# Mutating an antibody Fv against a Yersiniaceae tRNA-(guanine-N1)-methyltransferase

The Fv covers a loop and the neighbouring helical surface of tRNA-(guanine-N1)-methyltransferase from Yersiniaceae. The loop offers prolines and other nonpolar groups, while the helical part presents a tyrosine, amides and positive charges.

Target sequence: MKIQHDAICAELRSWAAETKQEIVAAEVAQAYFDLGGGDIPFTPNVNEQATYNNKQRLFRWIDSDTEKAREKVSELVPAILRALPAERRARLENPNSVNYLAAQALRDFSLAMSAVLLGCSDMSQKLIKATEAIHALIPVTQQLIA

Starting Fv: VH: EVQLQQSGPELVQPGASVKISCKTSGYNFTNYSVHWVKQSHGKSLEWIGGIQPDNGKTSYKQSFKDKATLTVDKSSSTAYMELNSLTSEDSAVYYCATDEFVYWGQGTLVTVSA VL: DILLTQSPAILSVSPGERVSFSCRASQSVYNALHWFQQRINGSPRLLIEYAKELASGIPSRFSGSGSGTDFTLTINSVESEDIADYYCQQLFDSSMTFGSGTKLEIK

Here is the predicted structure of the unmutated complex.
């Protein structure tokens, strides 16, 4: 199962808003080392400076649009899933969840609006994609009400 | 592109103060600390202190605690370092740098003349 | 404060040679060690972050290795533009110590 990058980032940001960025980063870094570590440049959470550095790195990567940052987040997926509270992890592991589909729709809507504002030749195609993403939410929301 | 542009060289008398500016661009100023580093002629680099622009919280190396004062102006994305009670030992190049020292300013030469 | 000892103070090599710079910490800094290049009249330039990761825009002839207390910066094939001073820095604790530097000279 492939988890979307934007869904991972949205879940981490939501968790940080409920708690603190420092708490989220400390849990992700700890999970990373519990899984055996690797090439991600985290330092064990043994002092305040290490914890601060891990926080700055994690949130810099999730806020960045670069391929390097996306690769860092991708390598961290197992650690992120381990660190997330169970409810948040379950939302990510179900690719048809409301949160995943909503994040997709928001992304596609933003791309479509940018294309319309810039007059891009593909603006109709992007509008169609955004509409399809919104339509995919309807069955999932109706099931939650029932 | 991230840029840190420092103010120009200073020639000052002993006992005076100097205030160095570090104007930043190309990134979100409030999300990252600004650090200051001293380099005396022919010597290594020495960390002076850092400041978090969002809340103004500072940290200093103990030897600079009574020498340097770090401030920021969020509206202009500019960090400042003031050095007081200058002596010849304060003659050096001073750098500002971003979090984890990824980007550096061009340096500001401070010369304290006898 | 965590002390960083760089050795030797001066390295003199011929173009195309492989050269290694040593940085030793007085206590473990884990992987929290950066390497910088400073050319004459220039600002420090980040080469390697966290012991091993090549910084953006840095040529692949530069590499870093080590962890804990012993760290090495390597230039696989030295070029004339590599004439500079090289510094290590630990970011493990709030003292943020720099090493004394190693000067690279080209014969």
């Amino acid at each position: 199962m492939k988890i979307q990058h934007d869904a991972i980032c949205a879940e981490l940001r939501s968790w940080a808003a409920e708690t603190k960025q420092e708490i989220v980063a400390a849990e992700v870094a700890q999970a990373y080392f519990d899984l055996g570590g690797g090439d991600i440049p985290f330092t064990p959470n043994v002092n305040e400076q290490a914890t601060y550095n891990n926080k700055q790195r994690l949130f810099r990567w999730i806020d960045s649009d670069t391929e390097k940052a996306r690769e860092k987040v991708s390598e961290l997926v197992p650690a992120i899933l381990r660190a997330l509270p169970a409810e948040r992890r379950a939302r990510l592991e179900n690719p048809n969840s409301v949160n995943y589909l909503a994040a997709q729709a928001l992304r596609d809507f933003s791309l479509a609006m940018s294309a319309v504002l810039l007059g891009c030749s593909d603006m109709s195609q992007k509008l169609i994609k955004a509409t399809e993403a919104i339509h995919a939410l309807i069955p999932v929301t109706q099931q939650l009400i029932a | 592109e991230v840029q840190l542009q420092q103010s120009g060289p200073e020639l000052v008398q002993p006992g005076a103060s100097v205030k160095i500016s570090c104007k930043t661009s190309g990134y979100n100023f409030t999300n990252y600390s600004v650090h200051w580093v001293k380099q005396s002629h022919g010597k290594s680099l020495e960390w002076i202190g850092g400041i978090q622009p969002d809340n103004g919280k500072t940290s200093y190396k103990q030897s600079f605690k009574d020498k340097a004062t770090l401030t920021v102006d969020k509206s202009s994305s500019t960090a400042y370092m003031e050095l007081n009670s200058l002596t010849s030992e304060d003659s050096a190049v001073y750098y500002c740098a971003t979090d984890e020292f990824v980007y550096w300013g061009q340096g500001t030469l401070v010369t304290v003349s006898a | 404060d965590i002390l960083l000892t760089q050795s030797p103070a001066i390295l003199s090599v011929s173009p195309g040679e492989r050269v290694s710079f040593s940085c030793r910490a007085s206590q473990s800094v884990y992987n929290a060690l950066h390497w910088f290049q400073q050319r004459i009249n220039g600002s420090p330039r980040l080469l390697i972050e966290y012991a091993k990761e090549l910084a953006s825009g840095i040529p692949s002839r530069f590499s870093g290795s080590g962890s804990g207390t012993d760290f090495t910066l390597t230039i696989n094939s030295v070029e004339s533009e590599d004439i500079a001073d090289y510094y290590c820095q630990q970011l493990f604790d709030s003292s943020m110590t720099f090493g004394s530097g190693t000067k690279l000279e080209i014969k």

Numbering is sequential along each chain. All structures are computed, and changes in binding come from a model's assessment of each interface, not from measurement. Each round mutates the reference, the best design so far, and is compared with it.

## Round 1: heavy-chain E100D + light-chain N31L + Y50I

This triple mutation is predicted to diminish binding sharply. In the reference, heavy-chain Glu100 forms salt bridges with target Arg57 and Arg60, light-chain Asn31 hydrogen-bonds to target Phe42 and Thr43, and light-chain Tyr50 rests against target Pro41 and Arg57. The variant cannot be placed reliably, so the responsible mutation is unknown.

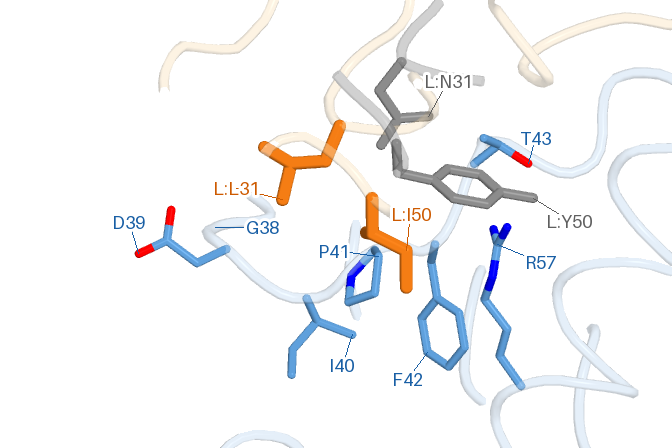
Light-chain Y50I + N31L, with old side chains gray, new ones orange, and target residues including Pro41, Phe42 and Arg57 blue. Only one of the repeated predictions is pictured each time, with dashes for its possible hydrogen bonds; the discussion ignores those that don't recur across predictions.

## Round 2: heavy-chain E100H + light-chain N31G + Y50G

With histidine and two glycines at the same positions, computed binding goes far down. Histidine removes the charge facing the target arginines, and the glycines strip away side chains that meet the target loop. These are plausible costs, but the modelled complex is too uncertain to confirm them.

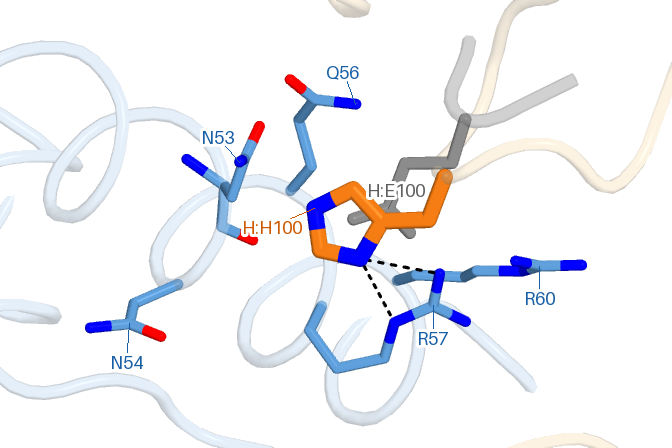
Heavy-chain E100H near target Gln56, Arg57 and Arg60.

## Round 3: light-chain F92S

F92S scores far below the reference. Light-chain Phe92 lies against target Thr43 and Val46, and its backbone hydrogen-bonds to target Asn47. The serine variant has no dependable binding geometry, which suggests that the ring's nonpolar packing helps anchor the Fv.

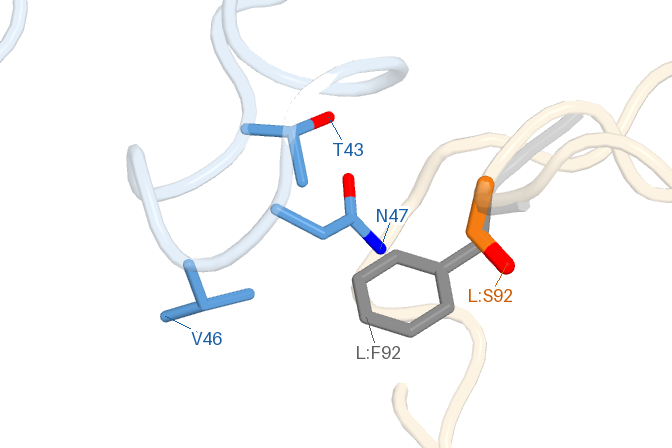
Light-chain F92S, overlaid on the earlier pose, with target Thr43, Val46 and Asn47.

## Round 4: heavy-chain Y32D

Y32D is predicted to boost binding and becomes the reference. Tyrosine only grazes target Gln56 and Arg60, whereas aspartate hydrogen-bonds to the first and forms a salt bridge with the second. Heavy-chain Asp99 also pairs with that arginine. A small acid seems to suit this polar patch.

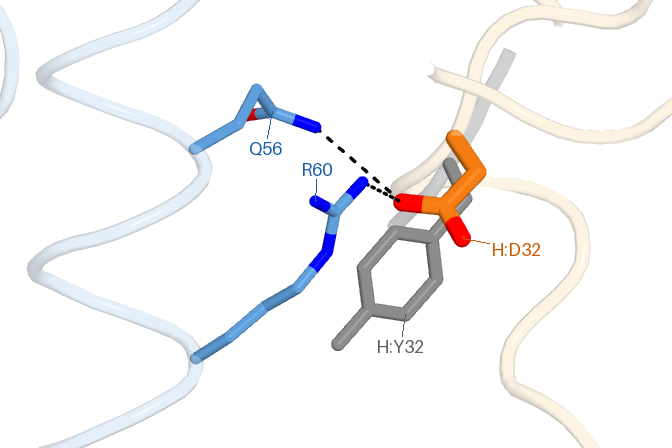
Heavy-chain Y32D beside target Gln56 and Arg60.

## Round 5: heavy-chain D99L + light-chain M96F

D99L + M96F outperforms the reference in silico, and both are kept. Heavy-chain Leu99 gives up aspartate's polar bonds to target Tyr52, Gln56 and Arg60. Heavy-chain Asp32 loses its salt bridge and moves its hydrogen bond to target Tyr52, replacing that of heavy-chain Ser33. Light-chain Phe96 contacts target Gln49, as methionine does. The contacts do not readily explain the gain, and neither mutation is tested alone.

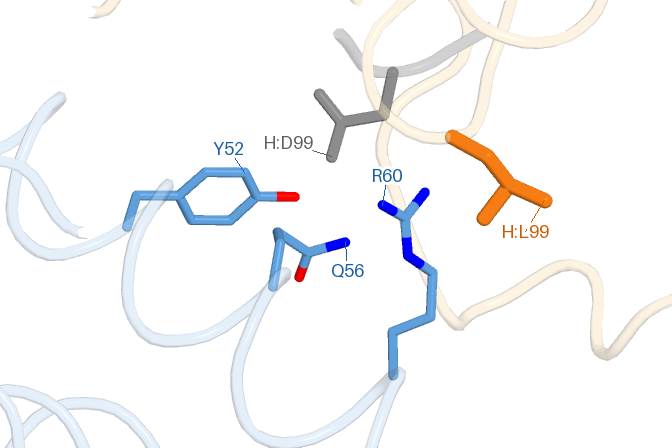
Heavy-chain D99L with target Tyr52, Gln56 and Arg60.

## Round 6: heavy-chain V102E

Predicted binding is reduced by V102E. Valine brushes target Arg60, while glutamate finds no lasting partner. Heavy-chain Asp32 also loses contacts with target Tyr52 and Gln56, and heavy-chain Glu100 with the latter. Another acid may disturb an already acidic neighbourhood.

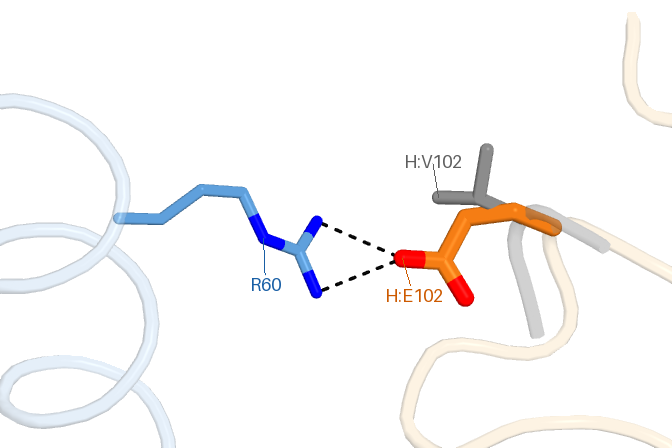
Heavy-chain V102E and target Arg60.

## Round 7: heavy-chain E100P + light-chain Y30W + E49D

This combination underperforms severely in silico. In the reference, heavy-chain Glu100 and light-chain Glu49 both pair with target Arg57, and light-chain Tyr30 covers target Thr43, Pro44 and Val46. Proline's rigidity, tryptophan's bulk or aspartate's shorter reach could each hurt, but no trustworthy complex emerges.

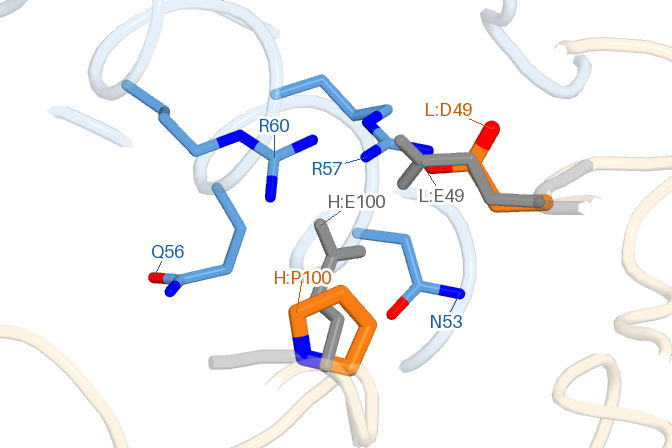
Heavy-chain E100P + light-chain E49D, overlaid on the earlier pose, near target Arg57 and Arg60.

## Round 8: light-chain E49Q + Y50L + L91K

Computed binding goes down steeply with E49Q + Y50L + L91K. The mutations remove an acid paired with target Arg57 and Arg60 and a ring lying against target Pro41, Asn53 and Arg57. Lysine replaces a leucine whose backbone bonds to target Asn53, possibly bringing repulsion near the arginines. The variant's own contacts remain uncertain.

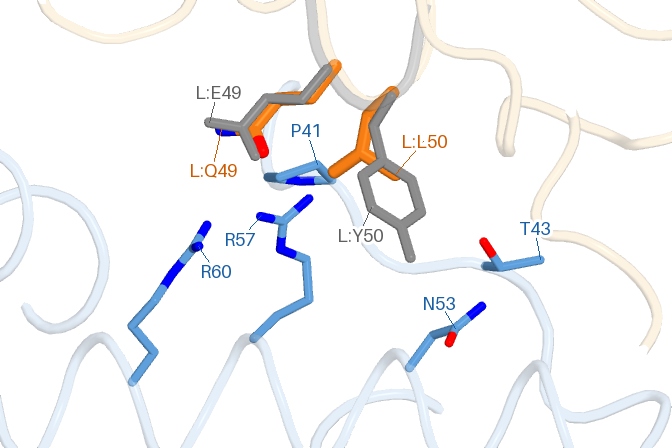
Light-chain Y50L + E49Q, overlaid on the earlier pose, near target Pro41, Asn53, Arg57 and Arg60.

## Round 9: heavy-chain D32Y + E100Q

D32Y + E100Q scores far below the reference. Heavy-chain Tyr32 leans on target Gln56 and Arg60 but lacks aspartate's hydrogen bond to target Tyr52. Heavy-chain Gln100 touches target Asn53 and Gln56 without glutamate's salt bridge to target Arg57. The new packing apparently fails to offset the lost polar bonds.

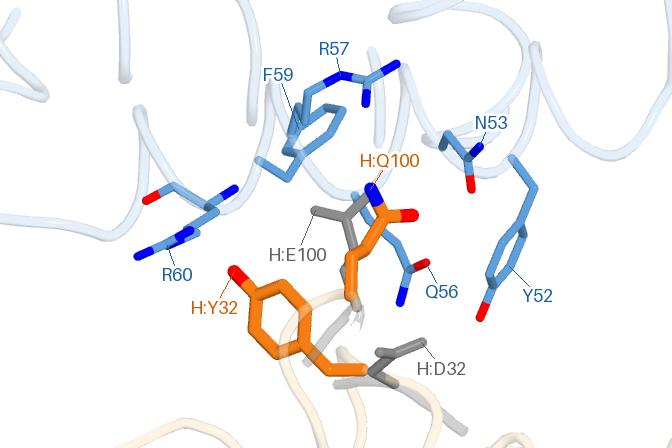
Heavy-chain D32Y + E100Q among target Tyr52, Gln56, Arg57 and Arg60.

## Round 10: heavy-chain S33K + E100Q + light-chain N31I

Predicted binding is improved by this trio, which is carried forward. Where serine hardly reaches target Tyr52, heavy-chain Lys33 lies against it and adds a backbone hydrogen bond. Heavy-chain Gln100 trades the salt bridge for a hydrogen bond to target Asn53. Light-chain Ile31 replaces asparagine's hydrogen bonds with packing against the nonpolar target Pro41 and Phe42, and light-chain Lys52 gains a salt bridge to target Asp39.

No single mutation can take the credit, but the charge at heavy-chain position 100 is evidently dispensable in this setting.

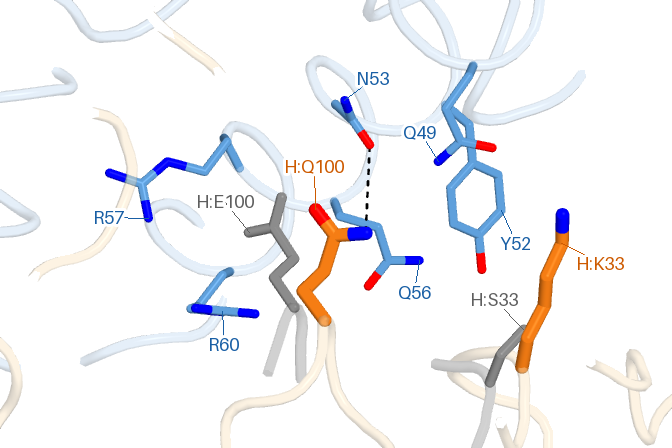
Heavy-chain S33K + E100Q with target Tyr52, Asn53 and Gln56.

## Round 11: heavy-chain D32E + light-chain Y30I + F92L

Together these mutations are predicted to diminish binding greatly. The longer heavy-chain Glu32 bonds to target Gln56 and Arg60 instead of Tyr52. Light-chain Ile30 preserves contact with target Thr43 and Pro44, while light-chain Leu92 keeps its backbone bond but loses the packing against target Thr43 and Val46. Either loss may contribute.

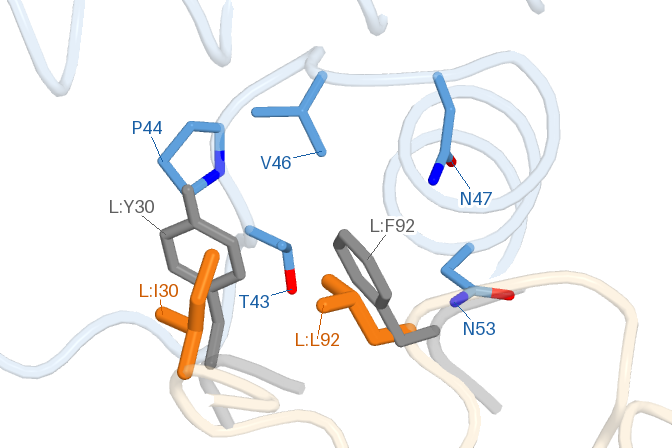
Light-chain Y30I + F92L beside target Thr43, Pro44 and Val46.

## Round 12: heavy-chain Q100Y + light-chain E53K

Q100Y + E53K underperforms by a wide margin in silico. Tyrosine may crowd the space glutamine occupies by target Asn53 and Gln56. Lysine reverses the charge of light-chain Glu53, which pairs with target Lys72. Without a reliable complex, both explanations are tentative.

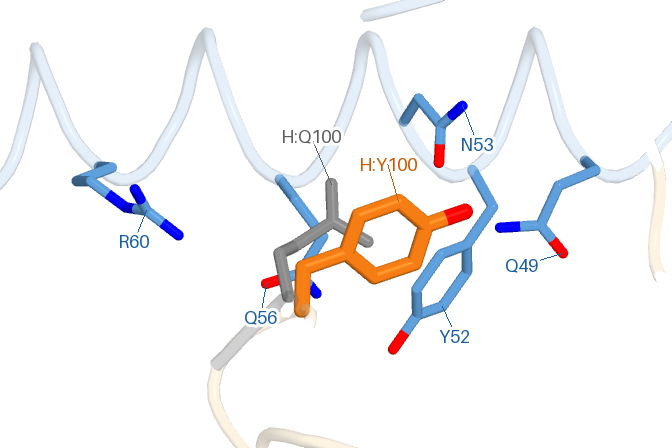
Heavy-chain Q100Y, overlaid on the earlier pose, near target Tyr52, Asn53 and Gln56.

## Round 13: light-chain F92T + F96T

With F92T + F96T, computed binding goes down. Light-chain Thr92 retains the backbone bond to target Asn47 but no longer covers target Thr43 and Val46, and light-chain Thr96 loses touch with target Gln49. Threonine is probably too small to replace one or both rings.

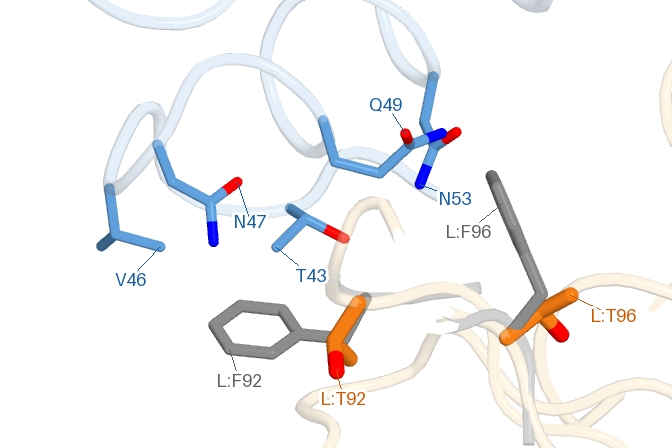
Light-chain F92T + F96T with target Thr43, Val46, Asn47 and Gln49.

## Round 14: heavy-chain V102E

On the current reference, V102E is predicted to boost binding and is kept. Glutamate turns valine's glancing contact with target Arg60 into a salt bridge, while light-chain Glu49 loses its own bridge to that arginine. The contrast with round 6 may arise because heavy-chain position 100 is now neutral, although two other mutations also separate these backgrounds.

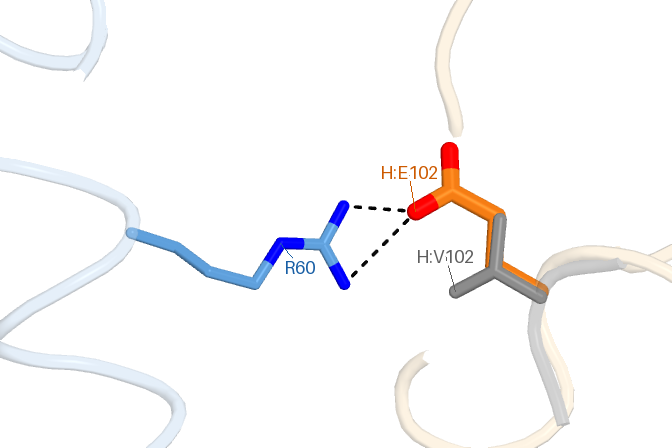
Heavy-chain V102E and target Arg60.

## Round 15: light-chain D93T

D93T leaves predicted binding essentially unchanged and is not adopted. Aspartate skims target Asn47 and Gln49, and threonine only the latter, so this position appears peripheral.

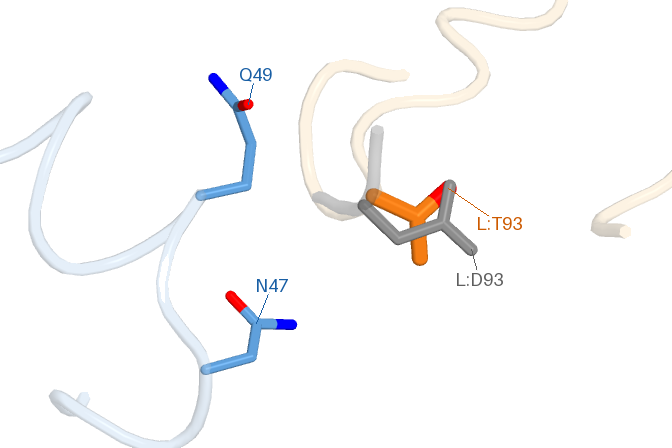
Light-chain D93T near target Asn47 and Gln49.

## Round 16: heavy-chain K57R

K57R scores about level with the reference, so lysine stays. Neither side chain engages the target consistently, and the charge is conserved, which likely leaves the interface undisturbed.

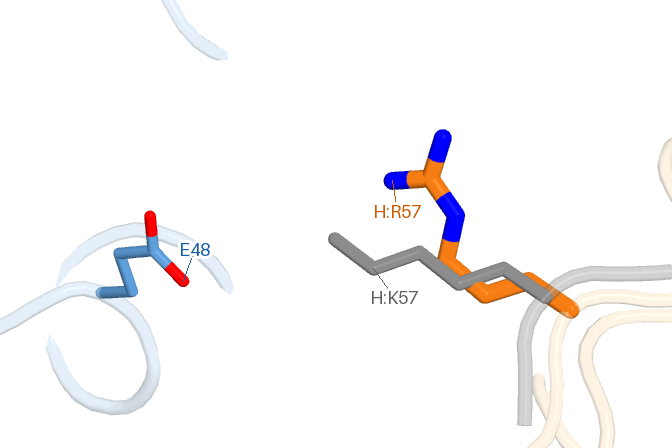
Heavy-chain K57R with target Glu48.

## Round 17: heavy-chain D32Y

Predicted binding is reduced by D32Y, and aspartate is retained. Tyrosine rests against target Gln56 and Arg60, but the hydrogen bonds from heavy-chain Asp32 and Lys33 to target Tyr52 disappear. This isolated reversal supports the preference for aspartate seen in round 4.

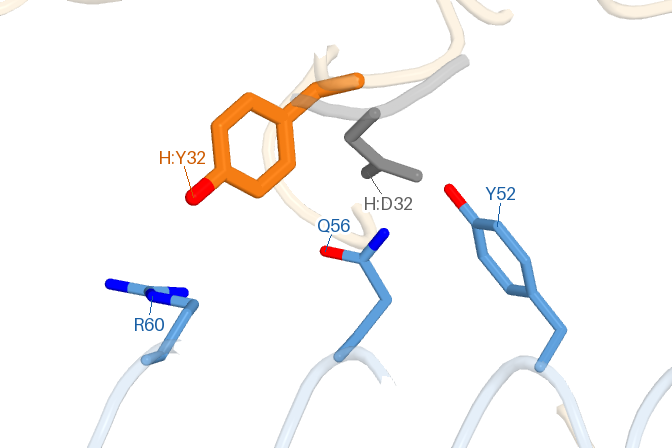
Heavy-chain D32Y beside target Tyr52, Gln56 and Arg60.

## The resulting design and what the target wants

The best design is that of round 14, with heavy-chain Y32D + S33K + D99L + E100Q + V102E and light-chain N31I + M96F. Its computed binding is far above that of the starting Fv.

Final Fv: VH: EVQLQQSGPELVQPGASVKISCKTSGYNFTNDKVHWVKQSHGKSLEWIGGIQPDNGKTSYKQSFKDKATLTVDKSSSTAYMELNSLTSEDSAVYYCATLQFEYWGQGTLVTVSA VL: DILLTQSPAILSVSPGERVSFSCRASQSVYIALHWFQQRINGSPRLLIEYAKELASGIPSRFSGSGSGTDFTLTINSVESEDIADYYCQQLFDSSFTFGSGTKLEIK

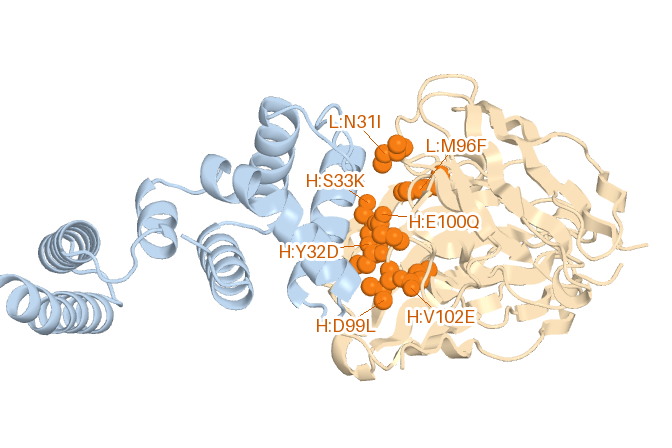
The whole final complex, with the target pale blue, the Fv pale orange and mutated side chains as orange spheres.

Along the target loop, from Pro41 to Val46, the predictions favor nonpolar packing by light-chain Tyr30, Ile31, Tyr50 and Phe92. The evidence is clearest for the ring of light-chain Phe92, as the others change only in combinations. Light-chain Phe96 extends this packing to target Gln49.

On the helical surface, they favor a short acid at heavy-chain position 32, which joins heavy-chain Lys33 around target Tyr52, with heavy-chain Gln100 against target Gln56. Target charges meet opposite ones: Arg57 pairs with light-chain Glu49, Arg60 with heavy-chain Glu102, Lys72 with light-chain Glu53, and Asp39 with light-chain Lys52. Placement of acids seems to matter more than their number, since heavy-chain Glu102 helps in only one of two backgrounds.

The predictions argue against smaller side chains at light-chain position 92 and tyrosine at heavy-chain position 32. With less certainty, they also disfavor replacing light-chain Tyr50 or Glu49, or putting positive charge opposite the target's basic residues.